# Mutations in a nanobody directed at a copper chaperone

The target is a copper chaperone from Actinomycetes.

Target sequence: MQTTYIVSGMTCGNCAKHVTEELQEIDGVTGVQVDWESGRTLVESHDRIPFDAVIAAVAEAGGYTVVEA

Starting nanobody, numbered sequentially along the chain: QVQLQESGGGLVQAGGSLRLSCAASGSISSDYDMGWYRQAPGKQRELVAHSDEYGHTTYADSVKGRFTISRDNAKNTVYLQMNSLKPEDTAVYYCNADFQLDPSIFIFYWGQGTQVTVSS

Computed backbone of the complex, before any changes:
């Protein structure tokens, strides 16, 4: 399944790389696509990922914030 | 979307060899990195071997001299030749691919994993 988020605070490619690295480590995630210009972030997974896990991963990447789109 | 399909895992005796394959399908950039990671029970997933788009390779110290990563860009496929296998190589092996679709978009995919079991 695919879930779309908006991640705020990313300003460059390194920001997107860090967000991608943290999201792909979440159990059940099979794919990640991060657009740092728009903040649009797509997560592919077998089952729904708990939003708390997404919040934690994004915060770990660099203190970014996230909402469900 | 991109899908990664691993194959080649199985049961093998210590000292034996296996060759893993990982084929990427779907919309993938021509300039991509691919790699192999492994996860043993109770451990975190660890890097085994990585090949960048230029063919530069990196190996975990524990597998250097025994494992070889190679790629066939025409088939979007990466291989892991595993020789001189040890019981401690027992794990689920995952391939991954990462690339940029354009300067602002980063993409990363995991395969589903293939079990490698090395008996003593």
């Amino acid at each position: 399944m695919q879930t779309t988020y908006i991640v705020s605070g990313m300003t460059c490619g390194n920001c997107a790389k860090h967000v991608t690295e943290e999201l792909q480590e979440i159990d059940g995630v099979t794919g990640v696509q991060v657009d740092w210009e728009s903040g649009r972030t797509l997560v592919e997974s077998h089952d729904r990922i708990p939003f708390d896990a997404v919040i934690a991963a994004v915060a770990e990447a660099g203190g970014y914030t996230v909402v469900e789109a | 979307q991109v899908q990664l399909q691993e194959s080649g895992g199985g049961l093998v005796q210590a000292g034996g060899s296996l060759r893993l394959s990982c084929a990427a399908s779907g919309s993938i950039s021509s300039d991509y990195d691919m790699g192999w990671y492994r996860q043993a029970p109770g451990k975190q997933r660890e890097l085994v071997a990585h090949s960048d788009e230029y063919g530069h390779t990196t190996y975990a110290d524990s597998v250097k001299g025994r494992f070889t990563i190679s790629r066939d860009n025409a088939k979007n496929t990466v291989y892991l030749q595993m020789n001189s296998l040890k019981p401690e190589d027992t794990a689920v092996y995952y391939c991954n691919a990462d690339f940029q679709l354009d300067p602002s978009i980063f993409i990363f995919y995991w395969g589903q994993g293939t079990q490698v079991t090395v008996s003593s």

All structures and outcomes described here come from computational predictions of the binding interface, not from measurement.

## CDR3 along the target's strand

The first variant carries P103I/S104N/F108P, and predicted binding falls sharply. In the starting binder, Pro103 and Ser104 hydrogen-bond through their backbones to target Trp36, Ser104 also bonds to target Asp35, and Phe108 pairs its backbone with target Val32. The variant cannot be placed reliably on the target. Proline lacks an amide hydrogen and could disrupt strand pairing at position 108, although any of the three mutations may contribute.

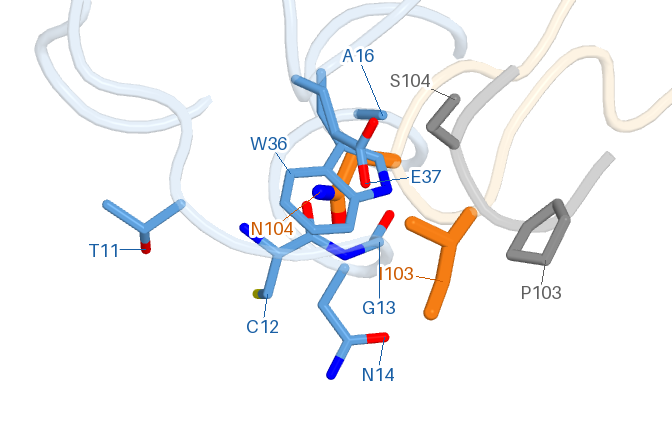
S104N and P103I, overlaid on the earlier pose near target Trp36 and Glu37, with old side chains in gray, new ones in orange and target residues in blue. Each close-up shows one of several predicted models, with close polar atoms joined by dashes; the text counts only contacts that most of the models share.

Compared with the starting design, S104A/F108Q/Y109D is computed to be strongly negative for binding. Alanine lacks the hydroxyl that Ser104 offers target Asp35, while polar side chains replace the aromatic residues lying against target Gln24 and Gly31. No dependable complex emerges, so the loss could reflect hydrogen bonding, packing or both.

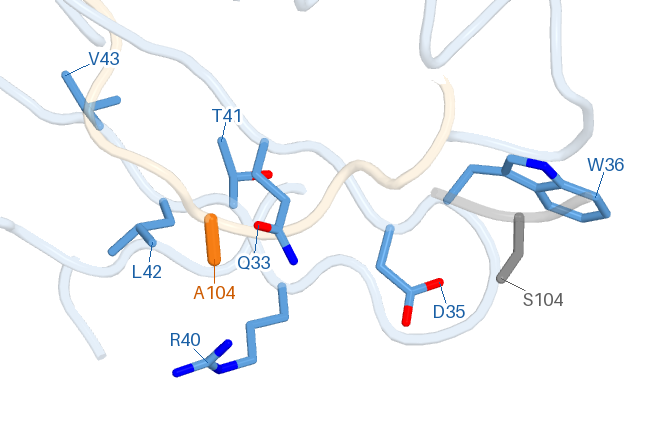
S104A, overlaid on the earlier pose, with target Gln33, Asp35 and Trp36.

For S104W alone, the predicted verdict is a loss. Ser104 sits where the target's strand runs into a loop, bonding to Asp35 and resting against Trp36 and Glu37. With tryptophan the binding geometry becomes uncertain, which suggests that a bulky ring cannot stand in for a small hydroxyl-bearing side chain here.

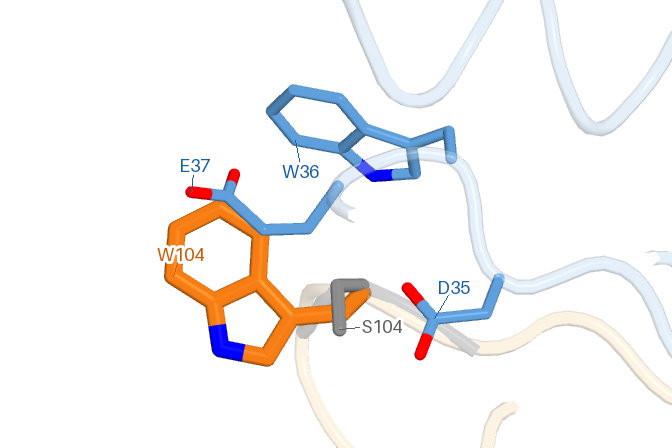
S104W beside target Asp35, Trp36 and Glu37.

Under F108L/Y109Q, the modelled affinity moves downward. Binder Phe108 and Tyr109 originally lie against target Gln24 and Gly31, respectively, but the contacts of their replacements cannot be assigned. Leucine stays hydrophobic, yet neither new residue offers a flat ring, and one or both rings may be needed for packing.

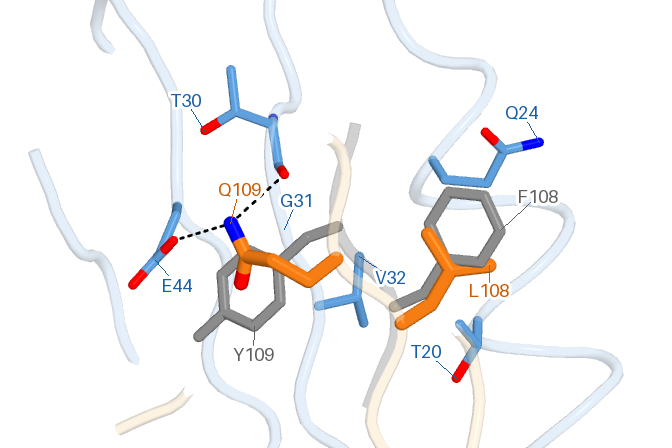
F108L/Y109Q with target Thr20, Gln24, Gly31 and Val32.

## The helix face and the neighbouring strand

Adding F106M/F108M/Y109T to the starting binder is expected to make binding much weaker. Phe106 normally covers Gly13, Ala16 and Lys17 of the target's helix while its backbone pairs with target Val34. The variant removes three aromatic rings at once and finds no well-defined position, perhaps because flexible methionines and a short threonine reproduce their shapes poorly.

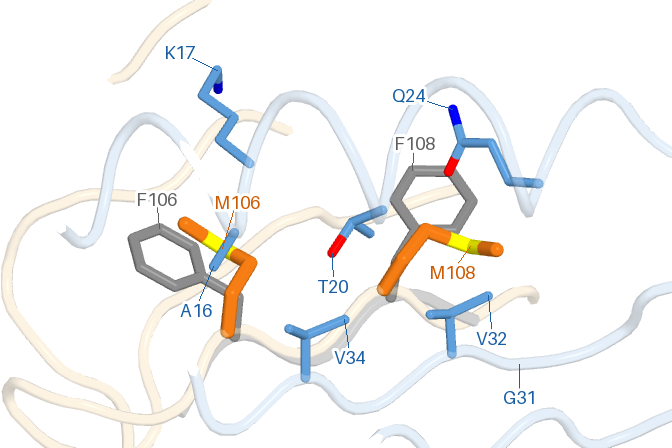
F106M and F108M with target Ala16, Lys17, Thr20, Gln24, Val32 and Val34.

With F106Y, predicted binding goes up. Tyr106 keeps the backbone bond to target Val34, and its packing shifts along the target's helix from Gly13, Ala16 and Lys17 to Lys17 and Thr20. A ring with a polar tip plausibly suits these partly polar neighbours, although no hydrogen bond from the new hydroxyl is seen. This variant becomes the best design so far.

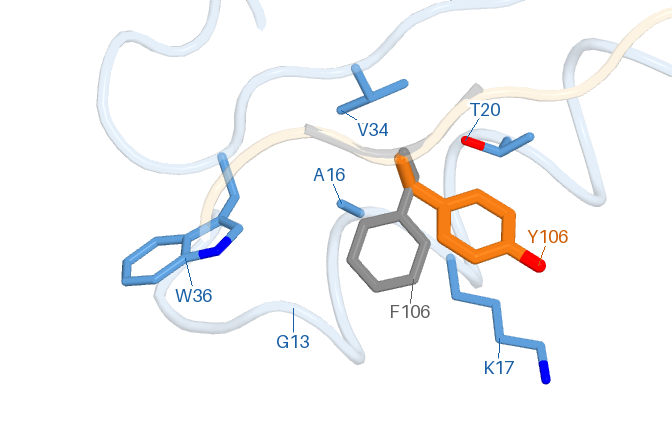
F106Y among target Gly13, Ala16, Lys17, Thr20 and Val34.

Against the Tyr106 design, the computed effect of S104D/F108M/Y109F is strongly negative. Before mutation, binder Phe108 touches target Thr20 and Gln24, and Tyr109 touches target Gly31 and Glu44; afterwards no arrangement is trustworthy. Aspartate at 104 would bring a negative charge close to target Asp35 and Glu37, so repulsion is a reasonable suspect alongside altered aromatic packing.

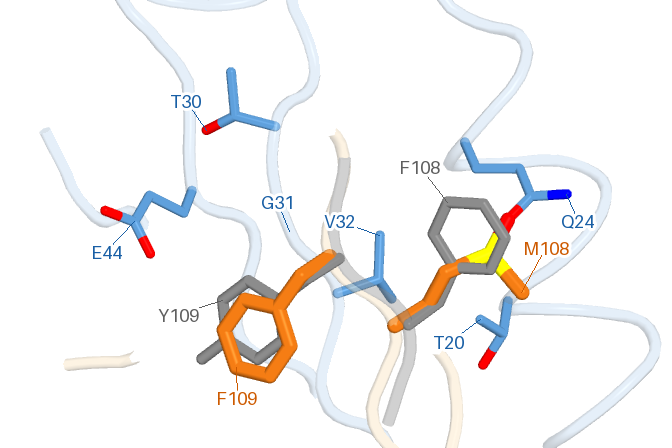
F108M and Y109F with target Thr20, Gln24, Gly31 and Glu44.

## Around the target's Trp36 loop

The prediction for S104R/I105T/F108T is a large loss. Arginine might seem to complement target Asp35 and Glu37, but it is far longer than the serine that fits there. The threonines also reduce the hydrophobic surface that Ile105 presents to target Gln33 and Asp35, and Phe108 to the helix. Without a reliable bound structure, these explanations cannot be separated.

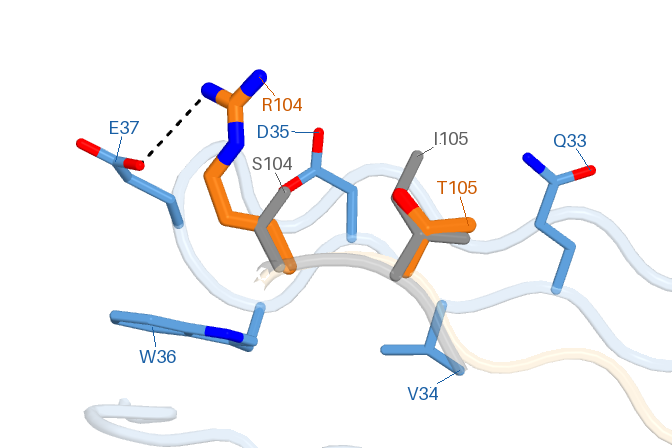
S104R and I105T beside the target segment from Gln33 to Glu37.

Under F99W/S104T, predicted affinity moves upward. Thr104 preserves the serine's contacts: the hydrogen bond to target Asp35, the backbone pairing with Trp36, and the packing against Trp36 and Glu37. Threonine keeps the hydroxyl and adds a β-branch, which may favor an extended backbone. Binder residue 99 makes no persistent target contact in either form, but an indirect contribution remains possible. Both mutations are carried forward with F106Y.

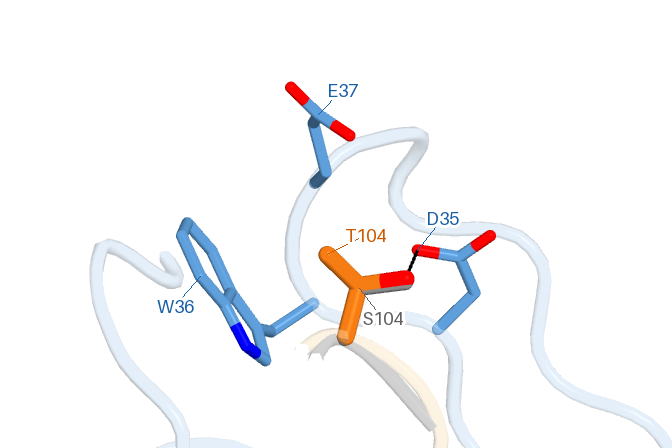
S104T with target Asp35, Trp36 and Glu37.

Introducing P103V/T104I/F108S into this design is predicted to weaken binding greatly. Isoleucine is β-branched like threonine but has no hydroxyl for target Asp35, and serine at 108 gives up the ring that meets target Thr20 and Gln24. The binder's placement is unresolved, as is the fate of the backbone bond from position 103 to target Trp36.

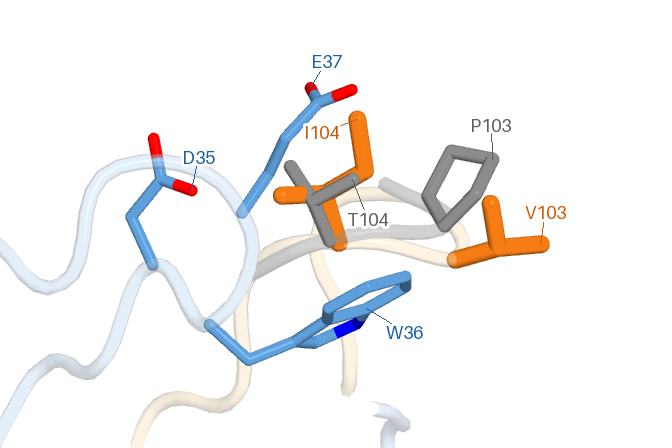
T104I and P103V near target Asp35, Trp36 and Glu37.

With Q100E/P103E/I107E, predicted binding stays about where it is. Glu103 retains the backbone bond to target Trp36, and binder residue 100 has no lasting contact before or after. Glu107 lies against target Gln33 as isoleucine does and adds a hydrogen bond to it, whose benefit may be offset by the cost of taking a carboxylate out of water. These mutations are not retained.

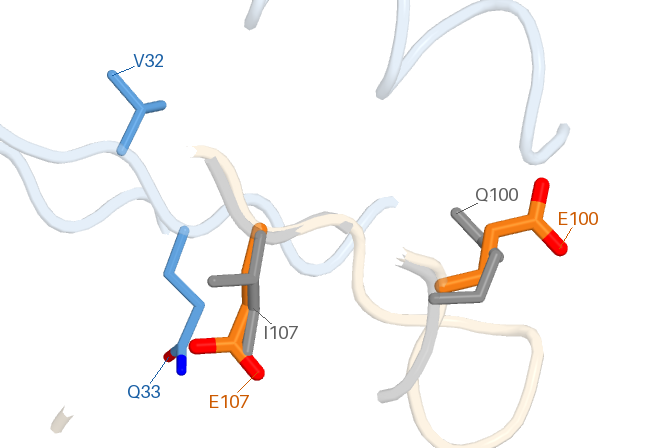
I107E and Q100E with target Val32 and Gln33.

## Position 106 and its neighbours

Relative to the best design so far, Y106H is computed to be strongly unfavorable for binding. Tyr106 rests on target Lys17 and Thr20, whereas the histidine variant has no convincing bound orientation. Aromatic character alone therefore seems insufficient, and the smaller, more polar imidazole probably covers the helix less well than a six-membered ring.

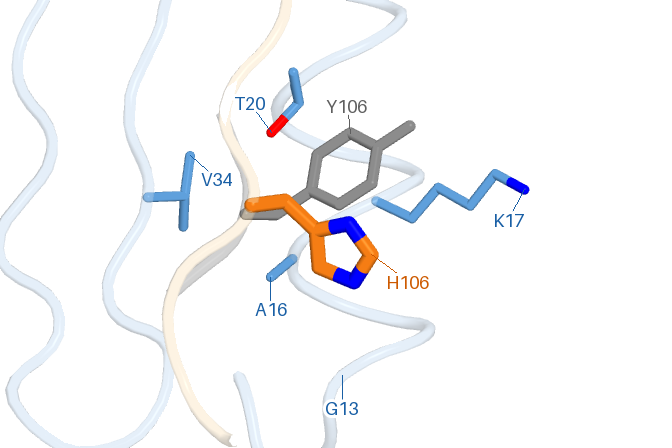
Y106H with target Ala16, Lys17, Thr20 and Val34.

For I105Y/Y106I/F108M, the modelled verdict is a heavy loss. A large ring replaces the isoleucine beside target Gln33 and Asp35, while both rings facing the helix give way to aliphatic side chains. The new contacts are uncertain, but the result is consistent with a need for aromatic packing along target Lys17, Thr20 and Gln24.

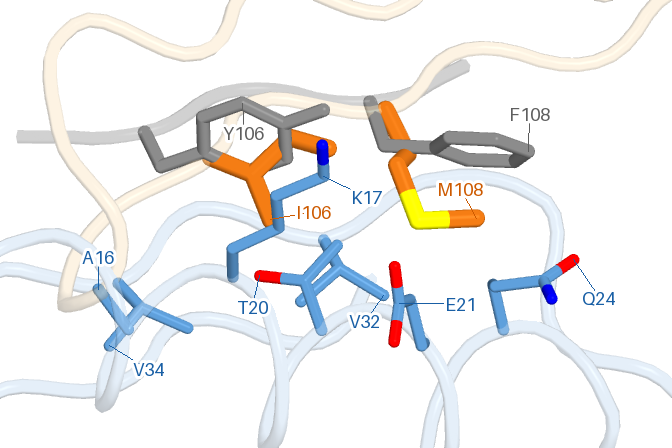
F108M and Y106I, overlaid on the earlier pose, with target Lys17, Thr20, Glu21 and Gln24.

Under Y106D/I107H, the expected affinity drops steeply. Aspartate could in principle pair with target Lys17, but it sacrifices the tyrosine's broad packing surface, and the model settles on no clear complex. Since position 107 accommodates glutamate beside target Gln33, the mutation at 106 is the likelier cause, though it is not tested alone.

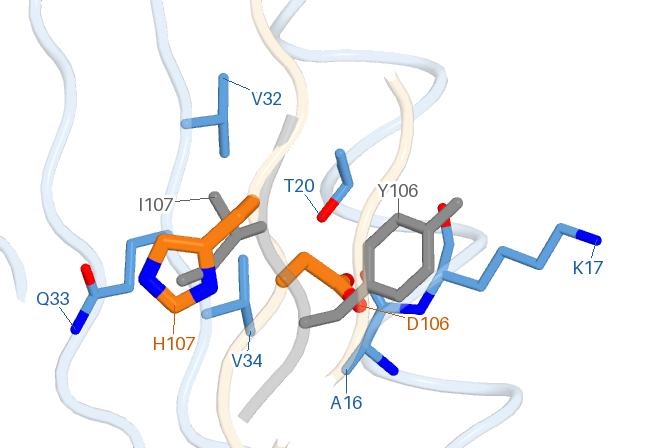
Y106D/I107H, overlaid on the earlier pose, with target Lys17, Thr20 and Gln33.

## CDR1 and CDR3

Adding S30K/L101A/P103E is predicted to make binding tighter. Neither binder residue 30, in CDR1, nor residue 101, in CDR3, touches the target consistently before or after, and Glu103 makes the same backbone bond to target Trp36 as proline. The contacts thus do not explain the gain. All three mutations join the best design so far.

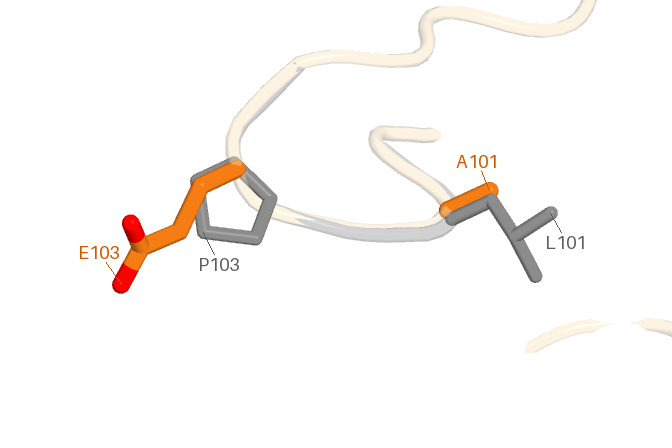
P103E and L101A on the binder, with no target residue close enough to be drawn.

With Y106M, computed binding goes down. Met106 still pairs its backbone with target Val34, but the tyrosine's packing against target Lys17 and Thr20 disappears. Because the backbone bond survives this single mutation, the result suggests that the ring's contact with the helix makes a contribution of its own.

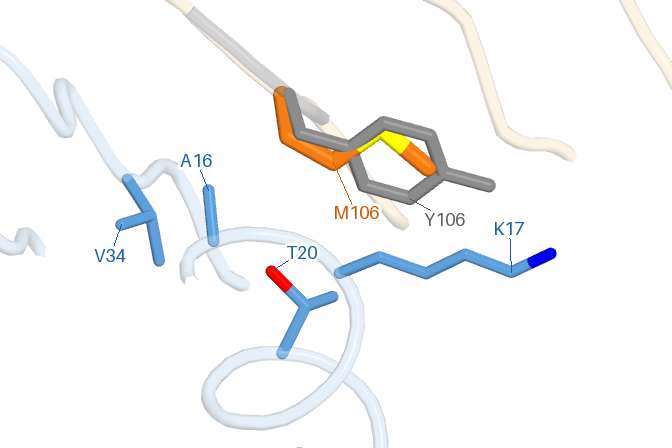
Y106M with target Ala16, Lys17, Thr20 and Val34.

Compared with the best design so far, D31N/M34A/D102T is computed to be positive for binding. None of these binder positions, 31 and 34 in CDR1 and 102 in CDR3, holds a stable target contact in either form, so direct interactions do not account for the result. Removing two negative charges might ease approach to an acidic target, or the loops might settle differently. The three mutations are kept.

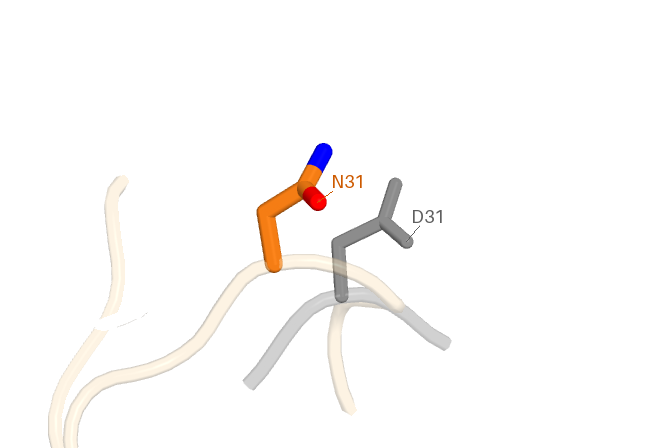
D31N on the binder, with no target residue near enough to appear.

## The interface as a whole

The best design overall combines S30K/D31N/M34A/F99W/L101A/D102T/P103E/S104T/F106Y. It is predicted to bind far better than the starting nanobody, and its interface is modelled with confidence.

Final sequence: QVQLQESGGGLVQAGGSLRLSCAASGSISKNYDAGWYRQAPGKQRELVAHSDEYGHTTYADSVKGRFTISRDNAKNTVYLQMNSLKPEDTAVYYCNADWQATETIYIFYWGQGTQVTVSS

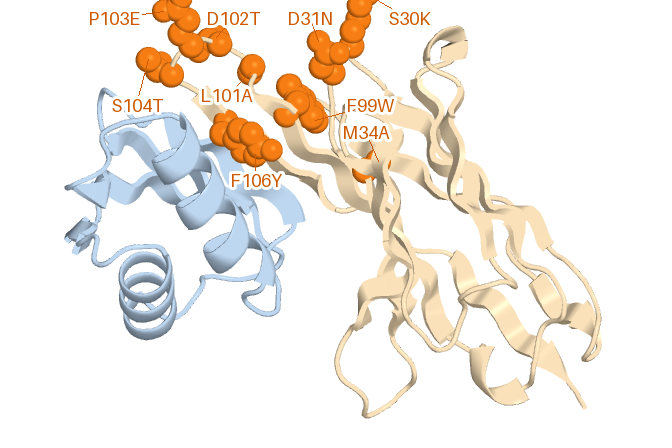
The final complex, with the target in pale blue, the binder in pale orange and the side chains that differ from the start as orange spheres.

The predictions favor a binder that runs an extended segment along the target's strand and into the following loop. Binder Thr104, Tyr106, Phe108 and framework Trp110 pair their backbones with target Trp36, Val34, Val32 and Thr30, respectively. Between them, binder Ile105 and Ile107 lie against target Gln33, and Tyr109 against target Gly31. Binder Trp110 also hydrogen-bonds to target Gln24, binder Gln1 bonds to target Glu44, and binder Asp33 forms a salt bridge with target Lys17, although no variant tests these three binder residues.

At position 104, the favored side chain is small and carries a hydroxyl for target Asp35, as threonine and serine do. At 106 it is a six-membered aromatic ring against the helix, with tyrosine ahead of phenylalanine. Phe108, Tyr109 and Ile105 appear worth preserving, since every variant that replaces them fares worse, though none is mutated alone. Positions 103 and 107 are more permissive and both accept glutamate, and loop positions without direct contacts can also yield predicted gains.

The predictions argue against bulk, charge or loss of the hydroxyl at 104, against histidine or non-aromatic residues at 106, and against removing several aromatic rings together. Proline within the paired strand is also best avoided, on chemical grounds and on the evidence of one combined variant.